The target is adenine phosphoribosyltransferase from Pseudomonas aeruginosa.

Target sequence: MIFDEFTLKSQIRAVPDFPKPGVVFRDITPLFQSPRALRMTVDSFVQRYIEADFSHIGAMDARGFLIGSAVAYALNKPLVLFRKQGKLPADVLAEGYQTEYGEAFLEVHADSLCEGDSVLIFDDLIATGGTLLAAASLVRRLGARVFEAAAIIDLPELGGSTRLQDAGISTFSLTAFALDER

Starting binder sequence: GLKLNSKDDRKFAANIEDALASFTDEELEEFIKERKENIEEAKKKNLLPPSQYEMMEFTYDVAEEVLKRRRQ

This is the structural model for those sequences.
């Protein structure tokens, strides 16, 4: 594989001490500010998934919406939104997960998926995996399966990609950062 | 060659330059050589979408410009 991780990483902004001291936030907004970078990013996911057999694309609140919607459009797939509690109207299914601030809830529309469906789920990055595991639980509770969890960035030292794989969820990312990486 | 047709292209190139700032001249030469070879191999095998080749070429053009400026 000859994917250009260098150029991709050059368009991801490192924000030291955000949101708190000792954390380096990986800000993907420059990717979306550049038509070249956005096109490359979307095309990379399209190339990976154009021949894959899945039924729906899921997108995580809120930054997963950016890449998930673009890929869903390009692949002509229905888009399923996973949102923080209280953001979706109509009937929802909810799943709790732990944050550094206590328990939070993720929601999906109760009529979005059914038995036999398979979902490719997008987020901007895989960190601890908590929200993606909650999304996977919601997918499974609706009778569907998770095809893969995809992200622009993996932060493997935070353990999320390992937790997802231990739960039987395949993961993919375009690039990864070590915690002490520039 | 490097074409900076828009403000967004100039910002995109500047981000690449910042990422290359810590490279020595020898590291830049190796980066350019390896990237050109990888692009040529990938094109022969039709391995990547056109937008990825464009990005890889843009990036080595930026690297060539950085090296050129250091040697003036």

All structures and binding changes described here are computed predictions of how each variant meets the target, and none has been measured.

In trial 1, what happens when the binder's third helix takes the substitution T59->F?

Result: Predicted affinity falls sharply. In the starting design, which is the baseline for now, T59 rests against the target's F6 and forms a hydrogen bond with the target's T7. With phenylalanine here, the complex cannot be modelled reliably, so there are no new contacts to inspect. Phenylalanine is much larger than threonine and has no hydroxyl, which suggests that it both crowds the site and gives up a useful polar contact.

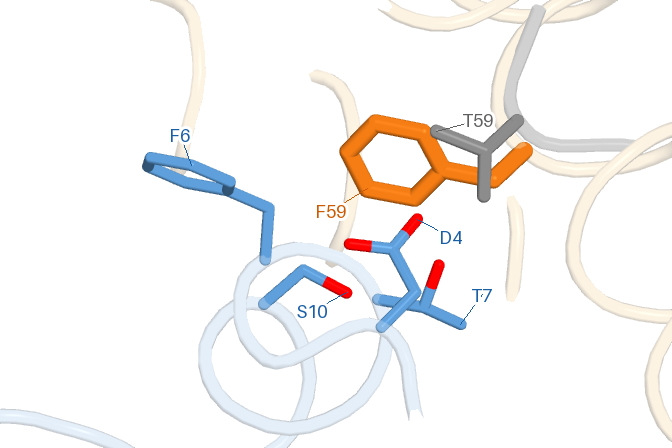
The binder's T59->F substitution beside target residues D4, F6, T7 and S10, with the old side chain in gray, the new one in orange and the target's residues in blue. Throughout, dashed lines are the polar contacts of just the one model drawn; only those that persist from model to model count as bonds in the text.

Trial 2 puts F31->Y into the binder's second helix. How does the design respond?

Result: Predicted affinity falls. Both the old ring and the new one touch the target's F6, while elsewhere the binder's Q52 loses contact with the target's F3. Tyrosine adds only a hydroxyl, and that group finds no hydrogen-bond partner on the target. An unpaired polar group may be costly in this hydrophobic spot, although the contacts alone do not settle the cause.

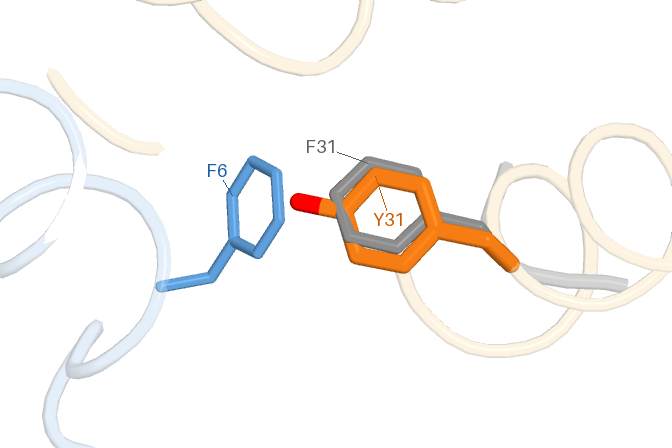
F31->Y in the binder, shown with the target's F6.

What does F12->Q, in the binder's first helix, do in trial 3?

Result: It lowers predicted affinity. The binder's F12 lies against the target's T7, Q11, R36 and A37, and has a backbone hydrogen bond with Q11. Glutamine instead forms hydrogen bonds with the target's S34 and R36. Elsewhere, the binder's E54 gains a salt bridge to the target's R39 and its M55 reaches the target's Q11, while its N15 and N38 lose packing against the target's Q11 and I2, respectively. The new polar links apparently cannot make up for the broad nonpolar surface of the ring.

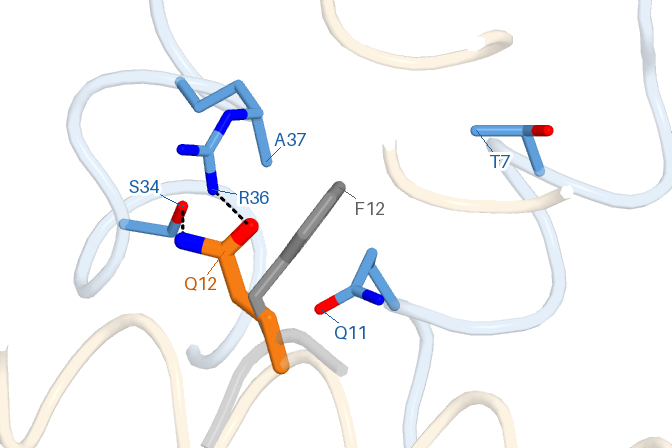
F12->Q in the binder, with target residues T7, Q11, S34, R36 and A37.

Trial 4 makes the substitution F23->A in the loop after the binder's first helix. Which way does the prediction go?

Result: There is a fall in predicted affinity. The binder's F23 touches the target's F6, whereas alanine makes no lasting contact with the target. The binder's D8 also loses touch with the target's P35, and although a salt bridge appears between the binder's E54 and the target's R39, it does not offset the losses. A methyl group is probably too short to help enclose F6.

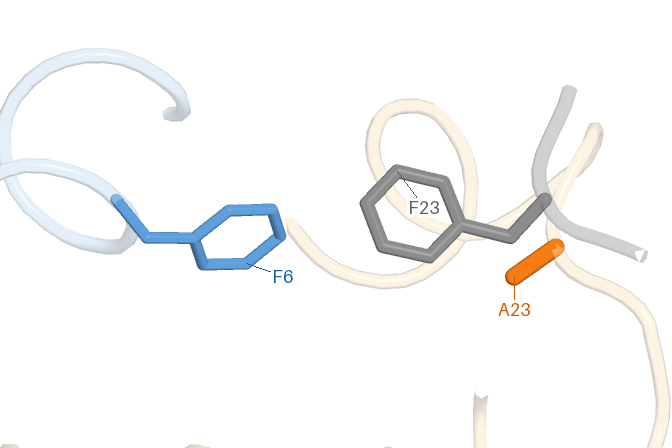
The binder's F23->A substitution next to the target's F6.

How does F31->L, in the binder's second helix, fare in trial 5?

Result: Predicted affinity drops. The baseline's F31 sits against the target's F6, but the leucine variant yields no dependable binding arrangement, so its contacts are unknown. Leucine is hydrophobic without being flat or aromatic, and tyrosine is aromatic but more polar. Since both do worse, the site seems to prefer phenylalanine's combination of ring shape and nonpolar character.

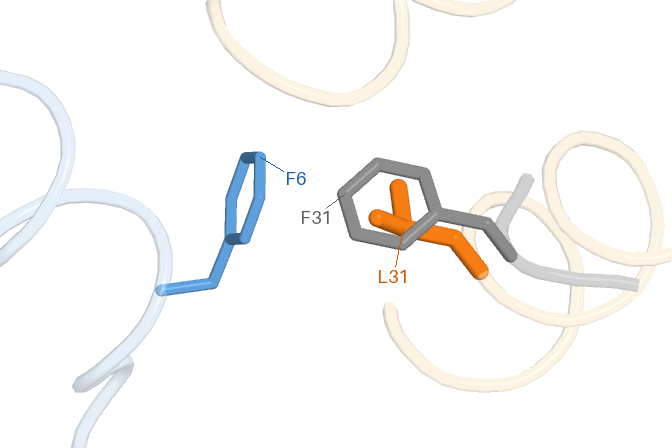
F31->L in the binder, drawn with the target's F6.

In trial 6, what comes of L47->Q, in the loop between the binder's second and third helices?

Result: Predicted affinity stays about the same. Whether it is leucine or glutamine, the binder's residue 47 makes a backbone hydrogen bond with the target's Q47. Main-chain atoms are unchanged by this substitution, which may explain why a polar side chain can stand in for a hydrophobic one. The baseline keeps its leucine.

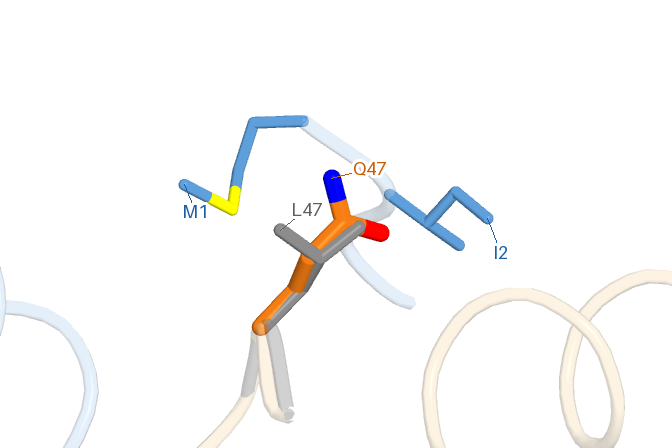
The binder's L47->Q substitution near target residues M1 and I2.

Trial 7 introduces M55->A in the binder's third helix. What is the effect?

Result: Predicted affinity rises, and this variant becomes the baseline. The binder's M55 reaches the target's T7, R36, A37 and M40, while alanine touches only M40. The binder's N38 and Q52 also lose packing against the target's I2 and M40, respectively. Lost contacts do not explain a gain. One possibility is that methionine crowds a region also occupied by the binder's F12, and that the small, helix-favoring alanine lets the surfaces settle together more comfortably.

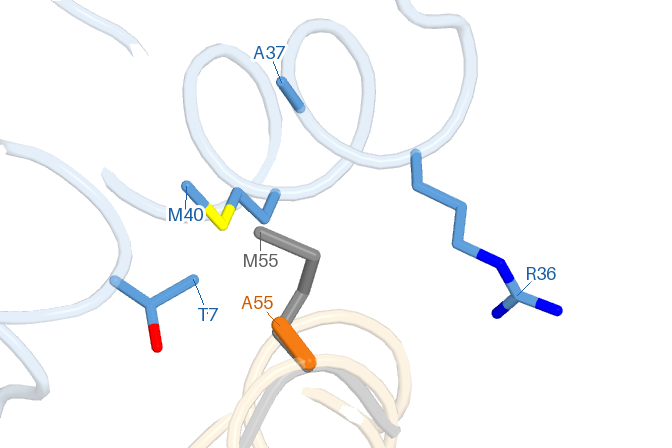
M55->A in the binder, with target residues T7, R36, A37 and M40.

With A55 now in place, what does trial 8 show for D9->Q in the binder's first helix?

Result: Predicted affinity falls steeply. The binder's negatively charged D9 forms a salt bridge with the target's positively charged R36, and neutral glutamine only grazes that arginine. The hydrogen bond from the binder's Q52 to the backbone of the target's M40 also disappears. The size of the drop suggests that the charge pair is an important anchor, for which polarity alone is not enough.

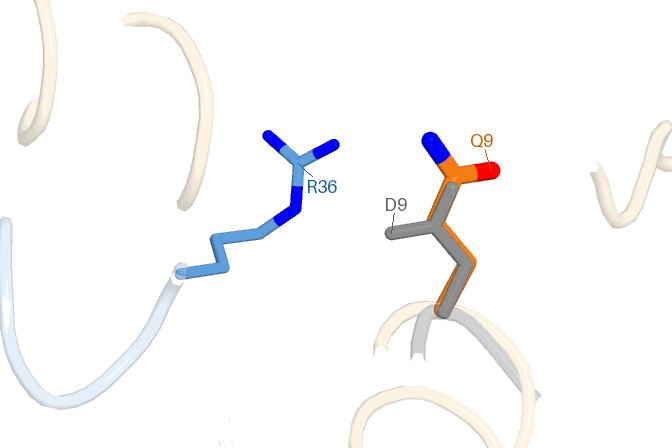
The binder's D9->Q substitution beside the target's R36.

Trial 9 tests I16->L in the binder's first helix. Does the prediction move?

Result: Yes, predicted affinity declines. The binder's I16 makes only faint contact with the target's F6, S10 and Q11. Leucine does likewise and also brushes T7, so the contacts offer little explanation. These side chains have the same atoms but branch at different points, and isoleucine's shape may fit better between the binder's core and the target.

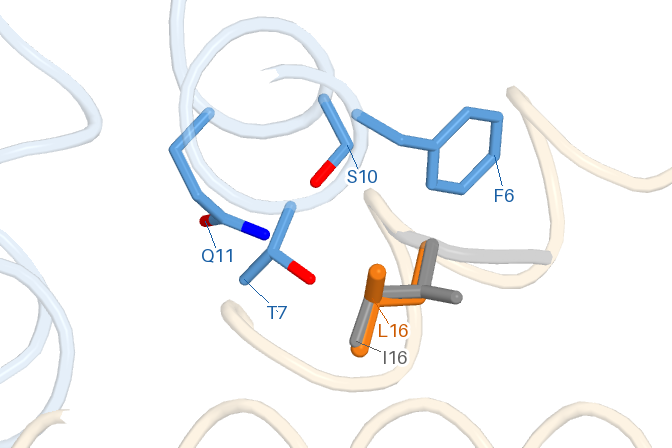
I16->L in the binder, with target residues F6, T7, S10 and Q11.

What happens in trial 10, when the loop substitution L47->Q is made in the binder that carries A55?

Result: Predicted affinity is essentially unchanged. In this baseline the binder's L47 also touches the target's I2. Glutamine gives up that contact but preserves the backbone hydrogen bond with the target's Q47. The leucine's hydrophobic contact thus seems to contribute little, and the substitution is not carried forward.

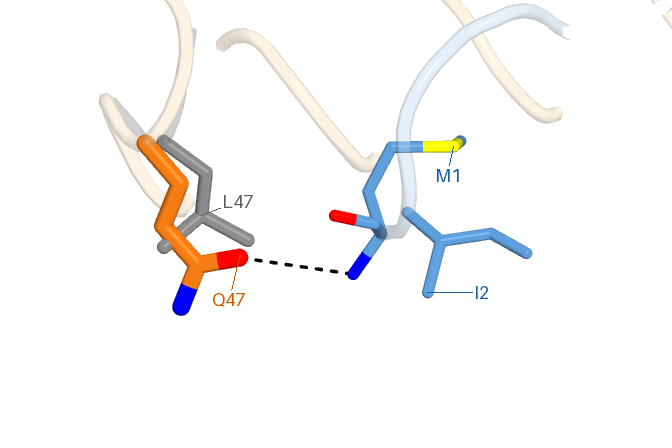
L47->Q in the binder carrying A55, shown with the target's M1 and I2.

How does the binder take F12->V, in its first helix, in trial 11?

Result: The substitution brings predicted affinity down. Valine retains the contact and backbone hydrogen bond with the target's Q11, but loses the ring's reach to T7, R36 and A37. The binder's Q52 regains contact with the target's M40 without rescuing the design. Together with the glutamine variant, this suggests that position 12 needs a large hydrophobic side chain to span the two target helices.

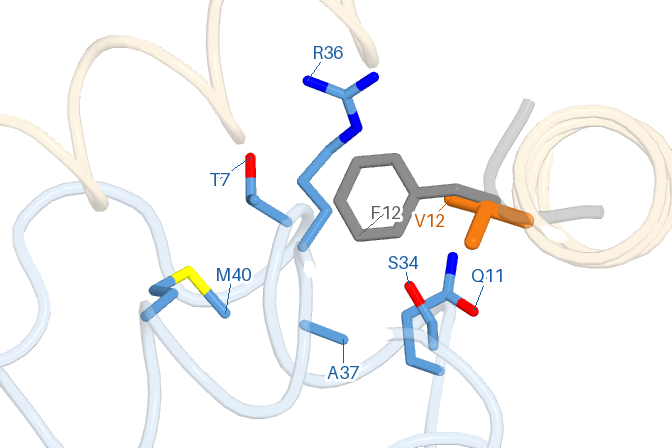
F12->V in the binder, with target residues T7, Q11, S34, R36, A37 and M40.

Trial 12 places K11->Y in the binder's first helix. What follows?

Result: Predicted affinity holds about level. The binder's K11 only skims the target's Q33, whereas tyrosine lies against P30, Q33 and S34 and forms a hydrogen bond with Q33. These additions bring no clear benefit, perhaps because contacts at the rim of an interface compete with water. The baseline retains lysine.

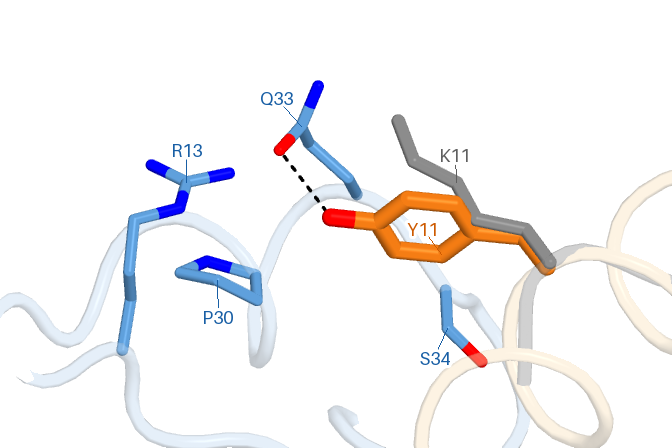
The binder's K11->Y substitution among target residues R13, P30, Q33 and S34.

In trial 13, what does L48->F do in the loop before the binder's third helix?

Result: It leaves predicted affinity much as it was. The binder's L48 touches the target's I2, and the larger phenylalanine reaches M1 as well. The binder's N38 also gains contact with the target's M1, but its Q52 loses hydrogen bonds to the target's S44 and the backbone of M40. The gains and losses may roughly cancel, and the baseline stands.

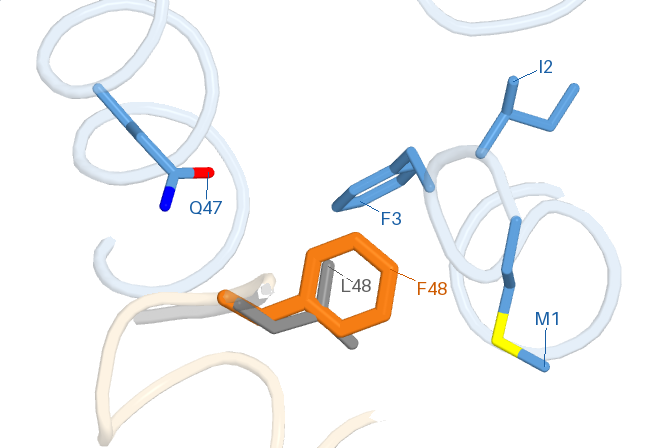
L48->F in the binder, with target residues M1, I2, F3 and Q47.

Where does K11->Q, in the binder's first helix, lead in trial 14?

Result: There is no appreciable change in predicted affinity. Lysine's light touch on the target's Q33 is lost, and glutamine finds no consistent partner, though the binder's D8 gains a hydrogen bond to the target's S34. With lysine, tyrosine and glutamine all faring alike, the binder's position 11 appears to matter little. Lysine stays.

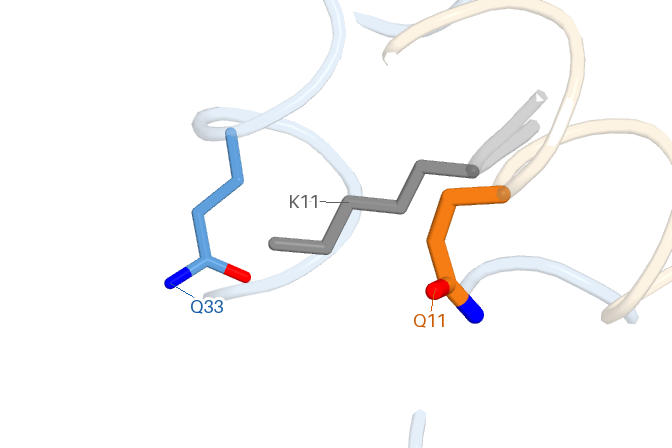
The binder's K11->Q substitution near the target's Q33.

Trial 15 brings N15->Y to the binder's first helix. How does it compare with the baseline?

Result: Its predicted affinity is lower. The binder's N15 sits against the target's Q11 and forms a hydrogen bond with it. Tyrosine abandons that partner, bonding to the target's R13 and touching P30 instead. The compact amide seems well matched to Q11, and the more distant contacts of the longer side chain appear to be a poor exchange.

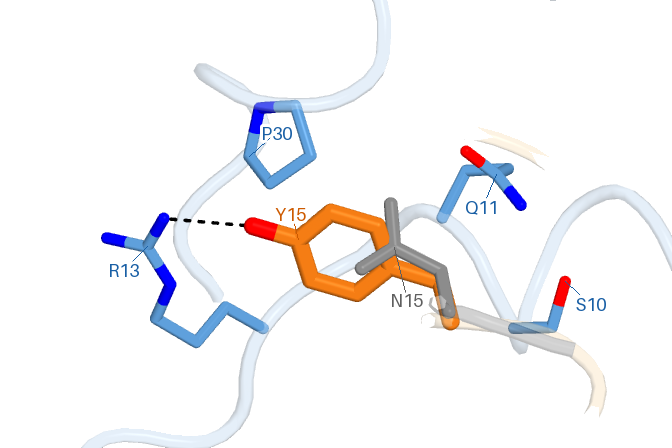
N15->Y in the binder, with target residues S10, Q11, R13 and P30.

What is the outcome of P49->M, in the loop before the binder's third helix, in trial 16?

Result: Predicted affinity rises, and the substitution joins the baseline. The binder's P49 touches the target's D43 and Q47, and methionine keeps these contacts while extending to V46. Nearby, the binder's S51 gains a hydrogen bond to the backbone of the target's R39. The binder's Q52 gains one to the target's Q47, while losing its contact with F3 and its bond to the backbone of M40. A longer hydrophobic side chain plausibly covers this target helix better, and removing proline's rigid ring may also let the loop adjust.

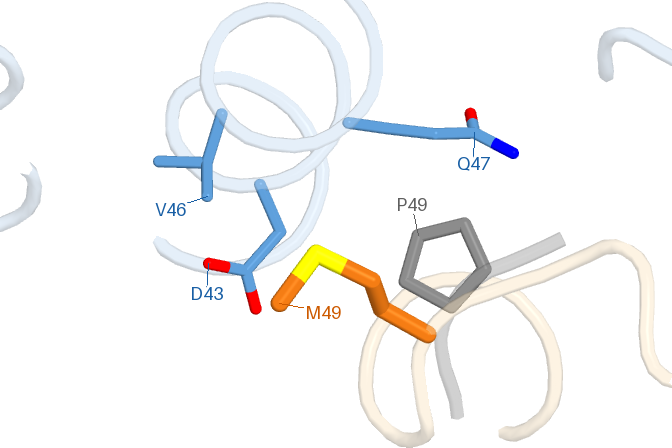
P49->M in the binder, with target residues D43, V46 and Q47.

The best design carries P49->M/M55->A, and its predicted affinity is far above that of the starting binder, with a confidently modelled interface.

Final binder sequence: GLKLNSKDDRKFAANIEDALASFTDEELEEFIKERKENIEEAKKKNLLMPSQYEAMEFTYDVAEEVLKRRRQ

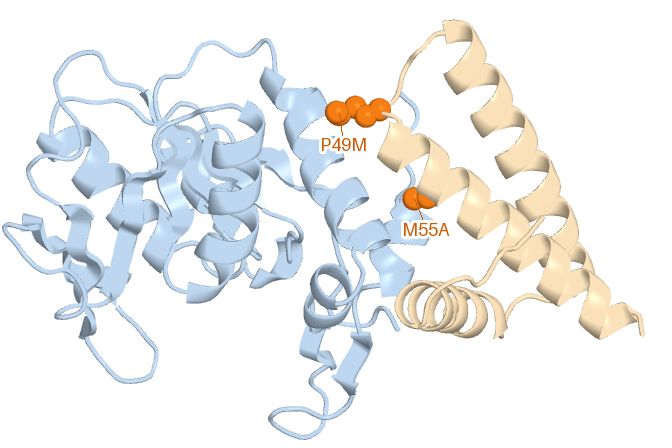
The whole final complex, with the target in pale blue, the binder in pale orange and the side chains that differ from the start as orange spheres.

The predictions favor a binder that surrounds the target's F6 with nonpolar side chains. The binder's A19, L20, F23 and F31 all meet that ring, with phenylalanine preferred at 23 and 31 over the alternatives tried. Close by, they favor isoleucine at binder position 16 and a small hydroxyl-bearing residue at 59 to bond with the target's T7.

Around the target's Q11 and R36, they favor a large aromatic ring at binder position 12, a negative charge at 9 facing R36, and a short amide at 15 facing Q11. Along the target helix running from R39 to Q47, they favor a small side chain at binder position 55 against M40 and a longer hydrophobic one at 49 that reaches V46. The binder's S51 and Q52 supply hydrogen bonds there, though neither was varied.

Binder positions 11, 47 and 48 tolerate the changes tried. The changes most worth avoiding, by these predictions, are neutralizing D9 and putting a bulky ring at 59, followed by replacing the phenylalanines at 12, 23 and 31. Added contacts alone are a poor guide to predicted affinity on this target, where the fit of each side chain appears to count for more.